Side-chain edits in a nanobody against NapD

The target was the chaperone NapD from Oxalobacteraceae: MLPPSVARSAQDDTDIHIAGLIVHASRTELAAVRSHIALLPKAIVHAADADGRMVVTLETDSSQRALDCMDALRALPGVLNVALVYQHAEPAAAMDEEVE

The starting nanobody, numbered sequentially along its chain, was: QVQLQESGGGLVQAGGSLRLSCTTSGFTFSDYIFSWFRQAPGEEREFVGAINGGSGTTDYADSVKGRFTISRDNAKNTFYLQMNSLKTEDTAVYYCAALDVRPFLPPRGSSYIYWGQGTQVTVSS

Structure prediction before any mutation:
């Protein structure tokens, strides 16, 4: 097993992480939660159902950052649960759009 | 250390207008979404609208869309709720709130949302 310091590289610090979440909000607070998420700069609500469950993706710069974002979402009034259901990371340089 | 204080509430006739202010201290606006909520006696709190303090982008509850506008003045550390075409059902205590949206490393360890104390708005017919 490699030492932890060898396993970590500068490339990991520049990766782009996409986290897919299920955010469950109470029926009475669903509109508030949806609006707050829609105003976040790196978050997208893809779908919501009548039960108050929302499919949300986050773009962050690390797995720890995604967890911190989930904690912030849990702090919103009416959020009953936030579950991580998908996570993908790739180098930020590979994510950059080539300008022609 | 951080504070939110509402002002500008009062009595107004239906069809009238009123502007609420939320004066803040200890906030860097680009790190927060600022919101207005309201609560009438015996009812659950209702979302009114919100503004991203950095981008200025807004969103509103359907019940107030087209009548209410949220704006900000970063130099005065204040955001506003302009309420037009007021109806008696708009009568409530109005609260401002701030949500920390630094999605990467929030500096606070225990809470990500802050609330003001509320200001009463009464719309008479």
């Amino acid at each position: 097993m490699l030492p932890p310091s060898v396993a970590r590289s500068a490339q990991d610090d520049t990766d782009i992480h996409i986290a897919g979440l299920i955010v469950h909000a109470s029926r009475t607070e669903l509109a508030a939660v949806r609006s707050h998420i829609a105003l976040l700069p790196k978050a997208i609500v893809h779908a919501a159902d009548a039960d108050g469950r929302m499919v949300v993706t986050l773009e962050t710069d690390s797995s720890q950052r995604a967890l911190d974002c989930m904690d912030a979402l849990r702090a919103l009034p009416g959020v009953l649960n936030v579950a991580l259901v998908y996570q993908h990371a790739e180098p930020a340089a590979a994510m950059d759009e080539e300008v022609e | 250390q951080v504070q939110l204080q509402e002002s500008g509430g009062g009595l107004v006739q239906a069809g009238g207008s009123l502007r609420l202010s939320c004066t803040t201290s200890g906030f860097t606006f680009s790190d927060y979404i600022f919101s207005w909520f309201r609560q009438a006696p015996g009812e659950e709190r209702e979302f009114v609208g919100a503004i991203n303090g950095g981008s200025g982008t807004t969103d509103y509850a359907d019940s107030v869309k087209g009548r209410f506008t949220i704006s900000r003045d970063n130099a005065k550390n204040t955001f506003y709720l302009q309420m037009n075409s007021l109806k008696t059902e708009d009568t409530a205590v109005y609260y401002c709130a701030a949500l920390d949206v630094r999605p990467f490393l929030p500096p606070r360890g225990s809470s990500y949302i802050y609330w003001g104390q509320g200001t009463q708005v009464t719309v008479s017919s």

All structures and binding effects described here were computed, not measured.

As for A50→Y, T57→Y and F104→Y, made together, the binder was predicted to bind far worse than its parent, the starting design. In CDR2, T57 had rested against target L39 and A50 had grazed it, while F104 in CDR3 had met target D61 and R65. The variant could not be placed reliably, and no single tyrosine could be blamed.

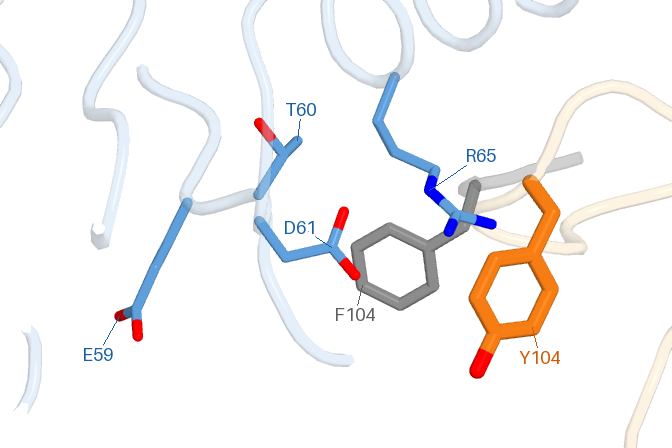
F104→Y overlaid on the parent's pose near target D61 and R65, with the old side chain gray, the new one orange and target residues blue. Each close-up shows one of several predicted models, with close polar atoms joined by dashes; some don't hold up in repeat predictions, and the text doesn't count them.

Put simply, S35→F in CDR1 made the modelled binder stick far less tightly. The serine had hydrogen-bonded to target H36. Phenylalanine cannot make that bond and probably crowded the site, although there was no dependable pose to confirm this.

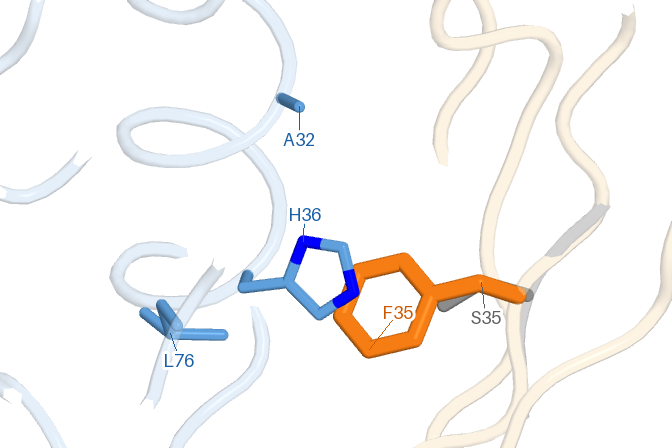
Binder S35→F overlaid on the parent's pose, with target A32, H36 and L76.

In the S35→R variant, the predicted interaction was greatly weakened, and the binding geometry was uncertain. Arginine can donate hydrogen bonds but is much longer than serine. Alongside the phenylalanine result, this suggested that the space beside target H36 suited only a small residue.

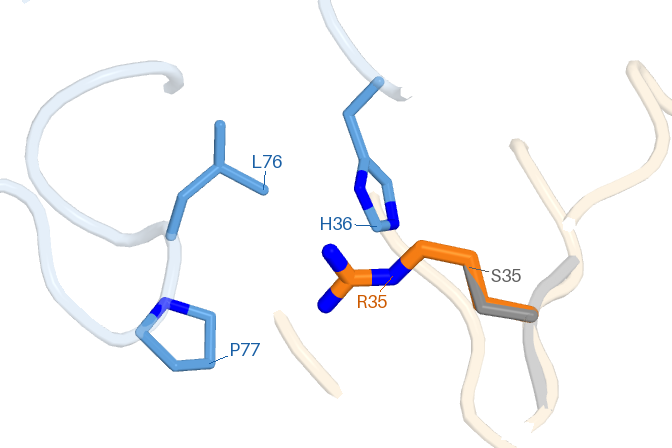
Binder S35→R overlaid on the parent's pose, with target H36, L76 and P77.

With D59→S in CDR2, the binder ended up with worse predicted binding. The aspartate had hydrogen-bonded to target S35 and lain against both it and L39 on the same helix. Serine may have been too short to do the same, though its contacts could not be established.

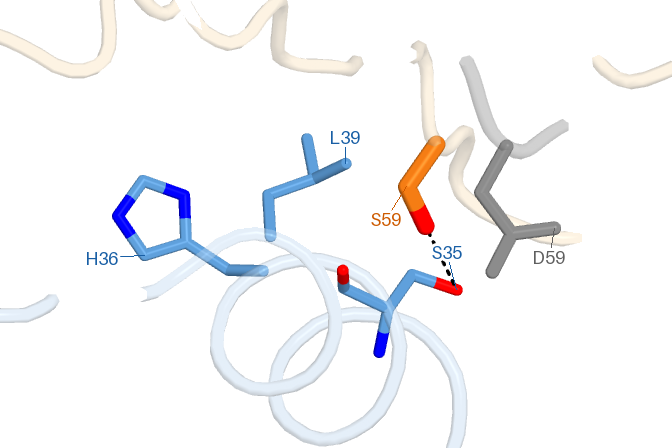
Binder D59→S beside target S35, H36 and L39.

Together, L99→V, V101→I and S111→V in CDR3 made the binder stick more tightly in the prediction. V99 kept target H36 but gave up L76, I101 stayed against target L40, and V111 reached target A72, where serine had made no lasting contact. Binder F47 lost its contact with target H36. Added nonpolar contact at A72 was a plausible benefit, but the edits were not tested separately. This variant became the parent.

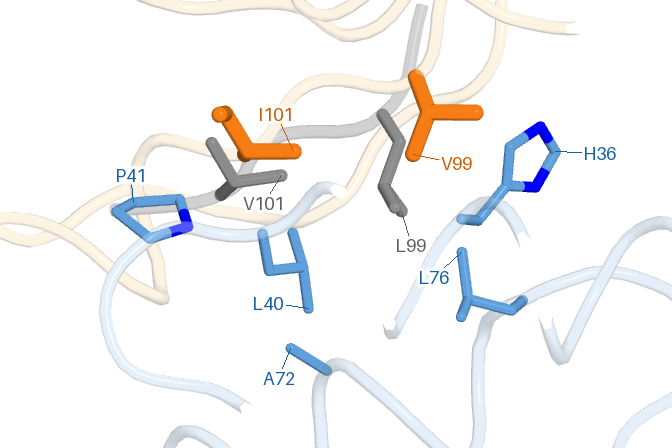
Binder L99→V and V101→I among target H36, L40, P41, A72 and L76.

In the F104→M variant, the computed interaction was about as strong as before. In the new parent, F104 sat against target L40, C69, A72 and L73, whereas methionine only brushed R65 and D68. Binder P103 and L105 also lost backbone hydrogen bonds to target R65, and P103 left A72. The contacts did not explain why these losses cost so little. The parent kept F104.

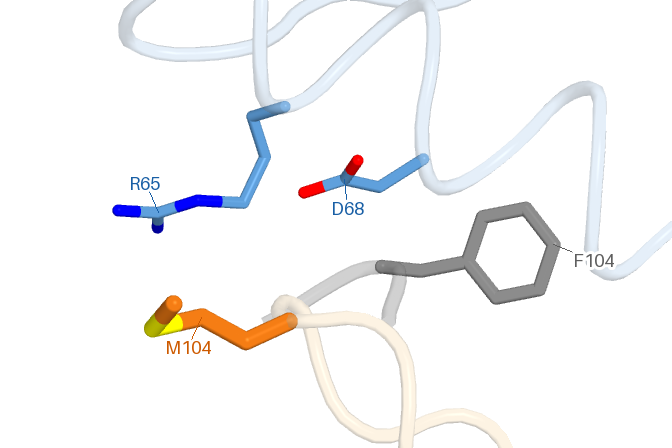
Binder F104→M near target R65 and D68, with the parent overlaid on the variant's pose.

As for S35→H, D59→T and L105→Y, the binder was predicted to bind far worse, with no trustworthy pose. The edits replaced the hydrogen-bond partners of target H36 and S35, plus a leucine that had touched target P41 and made a backbone bond to R65. Earlier variants made binder positions 35 and 59 the likely suspects, without clearing position 105.

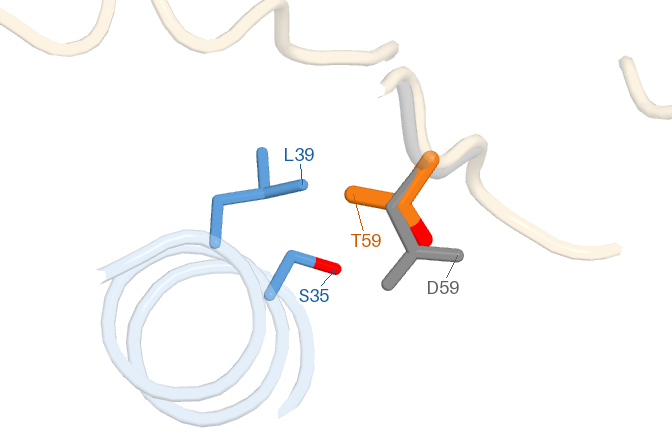
Binder D59→T overlaid on the parent's pose, with target S35 and L39.

Combining I33→V, S55→F and T58→Q made the modelled binder stick far less tightly. I33 in CDR1 had lain against target H36, L39 and L40, while S55 had no stable contact and T58 only skimmed L39. A shorter side chain at 33 or added bulk in CDR2 could have been responsible, but no reliable structure emerged.

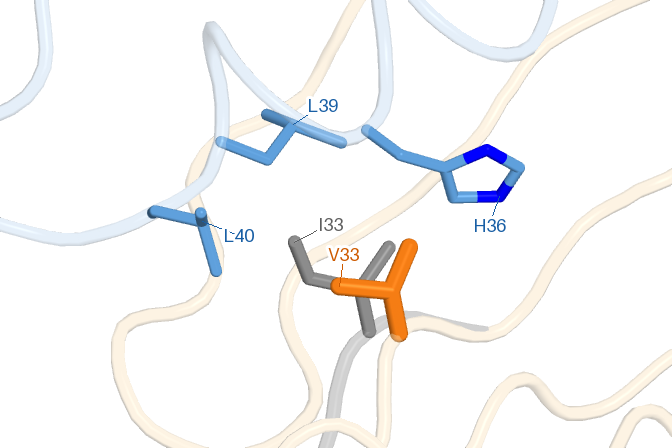
Binder I33→V beside target H36, L39 and L40.

In the T58→I variant, the predicted interaction was weakened. Isoleucine, like threonine, only skimmed target L39, so the more hydrophobic side chain bought no extra packing. Elsewhere, binder V99 lost contact with target H36, although that did not clearly account for the result.

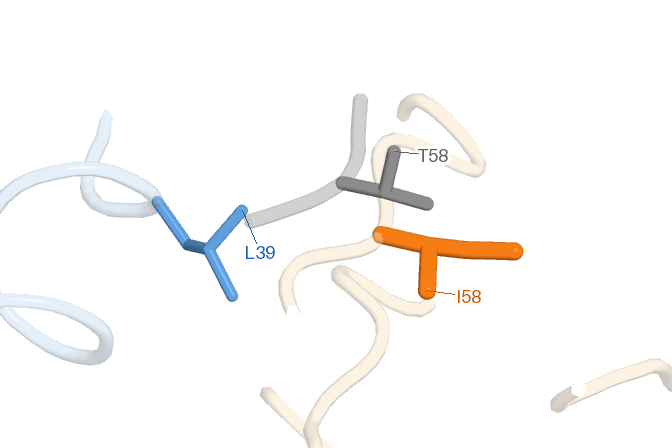
Binder T58→I beside target L39.

With P106→Y in CDR3, the binder ended up with better predicted binding. Proline had only grazed target R65, whereas Y106 formed a backbone hydrogen bond with it. Removing proline's ring constraint may have let the loop settle more favorably. Binder V99 again lost target H36, suggesting that this contact was dispensable. Y106 was carried forward.

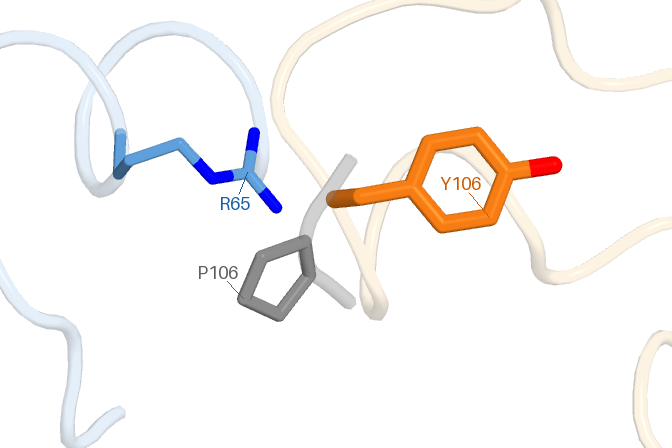
Binder P106→Y beside target R65.

Put simply, I33→N made the binder stick less tightly in the prediction. Isoleucine's packing against target H36 and L39 gave way to a hydrogen bond with the H36 backbone. Binder V99 regained H36, but binder S35 lost its hydrogen bond to that residue, and framework R45 lost its salt bridge to target E29. The new polar contact apparently could not replace a snug nonpolar fit.

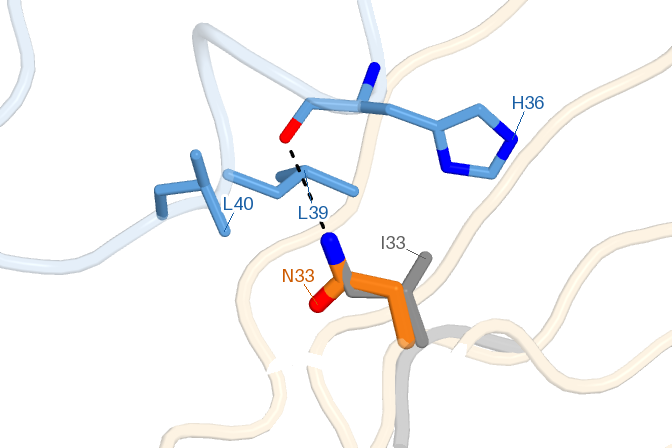
Binder I33→N beside target H36, L39 and L40.

In the D59→Y variant, the computed interaction was greatly weakened. Tyrosine lay against target S35, A38 and L39, covering more of the helix, but lacked aspartate's hydrogen bond to S35. Since serine had also fared worse, the position seemed to need a hydrogen-bonding group at aspartate's reach, and perhaps its charge.

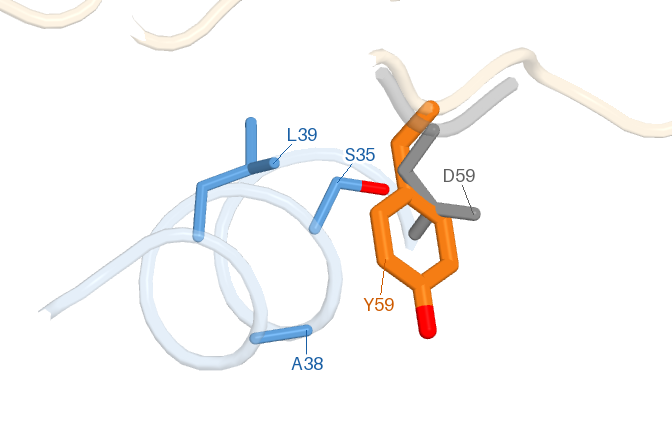
Binder D59→Y beside target S35, A38 and L39.

As for T57→R in CDR2, the binder was predicted to bind better. Arginine kept threonine's packing against target L39 and added hydrogen bonds to the backbone of A38 and L39. These residues end a helix, where exposed carbonyl oxygens suit a long, positively charged donor, which probably explained the gain. Binder V111 also picked up target L76, while Y106 lost its bond to target R65. R57 joined the parent.

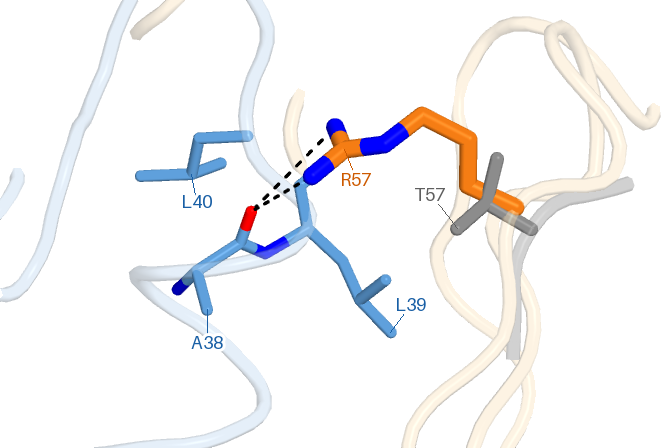
Binder T57→R beside target A38, L39 and L40.

Together, A50→Q, T58→Y and P103→Y made the modelled binder stick far less tightly and left its placement uncertain. A50 had lightly touched target H36 and L39, T58 had grazed L39, and P103 had made a backbone hydrogen bond to target R65. Every replacement was larger, so crowding was possible, as was a change in the shape of CDR3.

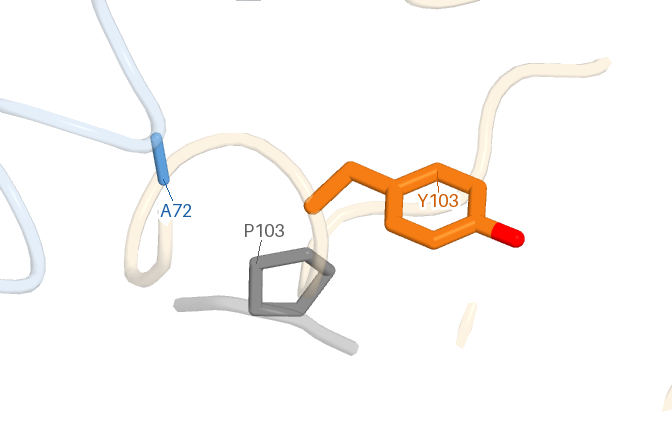
Binder P103→Y overlaid on the parent's pose, with target A72.

In the F104→V variant, the predicted interaction was weakened. Valine still met target L40 and C69 but no longer reached A72 or L73, and binder positions 103 and 104 both lost backbone bonds to target R65. Methionine had been tolerated in an earlier parent despite losing contacts, so valine's short, branched shape may have mattered more than the missing ring.

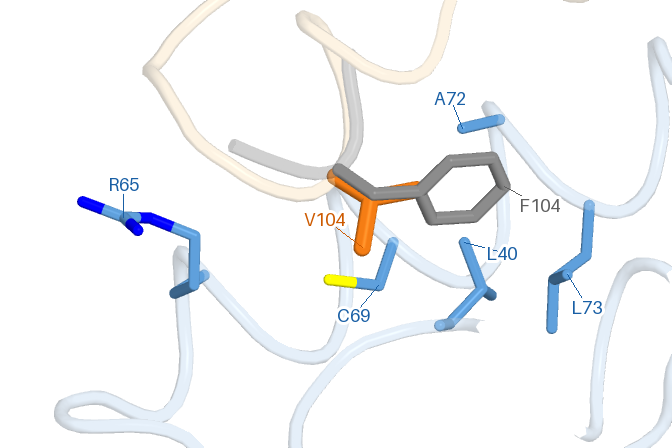
Binder F104→V among target L40, R65, C69, A72 and L73.

With I33→D, the binder ended up with far worse predicted binding. Aspartate touched and hydrogen-bonded to target H36 but gave up L39. Although binder V99 regained H36, N52 lost its bond to the target L39 backbone, and I101 and L105 came away from target L40 and P41, respectively. A charge beside these leucines was probably costly to bury.

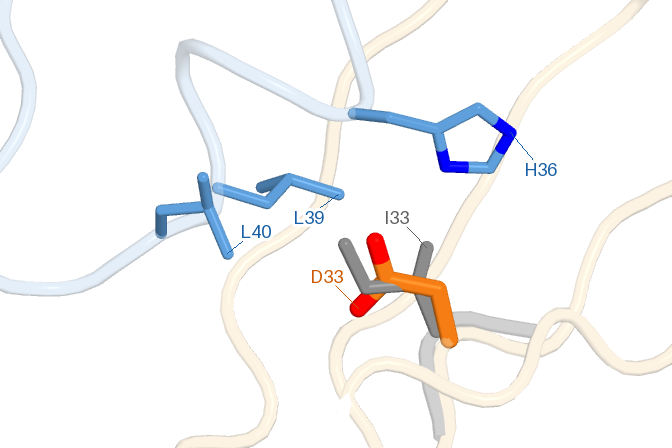
Binder I33→D beside target H36, L39 and L40.

The best design overall carried L99→V, V101→I, S111→V, P106→Y and T57→R. It had a confidently modelled interface and was predicted to bind far better than the start.

Its sequence was: QVQLQESGGGLVQAGGSLRLSCTTSGFTFSDYIFSWFRQAPGEEREFVGAINGGSGRTDYADSVKGRFTISRDNAKNTFYLQMNSLKTEDTAVYYCAAVDIRPFLYPRGSVYIYWGQGTQVTVSS

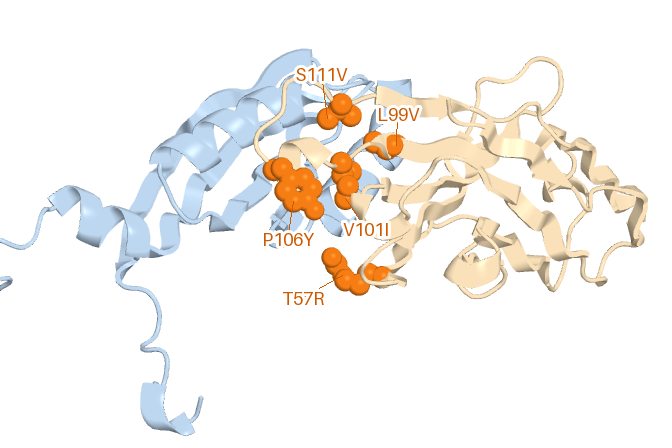
The whole final complex, with NapD pale blue, the nanobody pale orange and side chains that differ from the start as orange spheres.

Around target S35 to L40, the predictions favored nonpolar packing bordered by well-placed hydrogen bonds. On the binder, that meant a hydrophobic isoleucine at 33, a small serine at 35 for target H36, aspartate at 59 for target S35, and arginine at 57 joining N52 at the backbone where the helix ends. Framework F37, E44, R45 and F47 met the earlier part of that helix, with R45 pairing with target E29, but these were never varied.

In CDR3, the predictions favored hydrophobic side chains: I101 against target L40 and V111 against target A72, A75 and L76, both supported only as a set with V99. Position 104 suited phenylalanine or methionine over valine, and 106 suited tyrosine over proline. The predictions argued against bulk at binder position 35, asparagine or aspartate at 33, isoleucine at 58, and trading the hydrogen bond at 59 for a larger contact surface.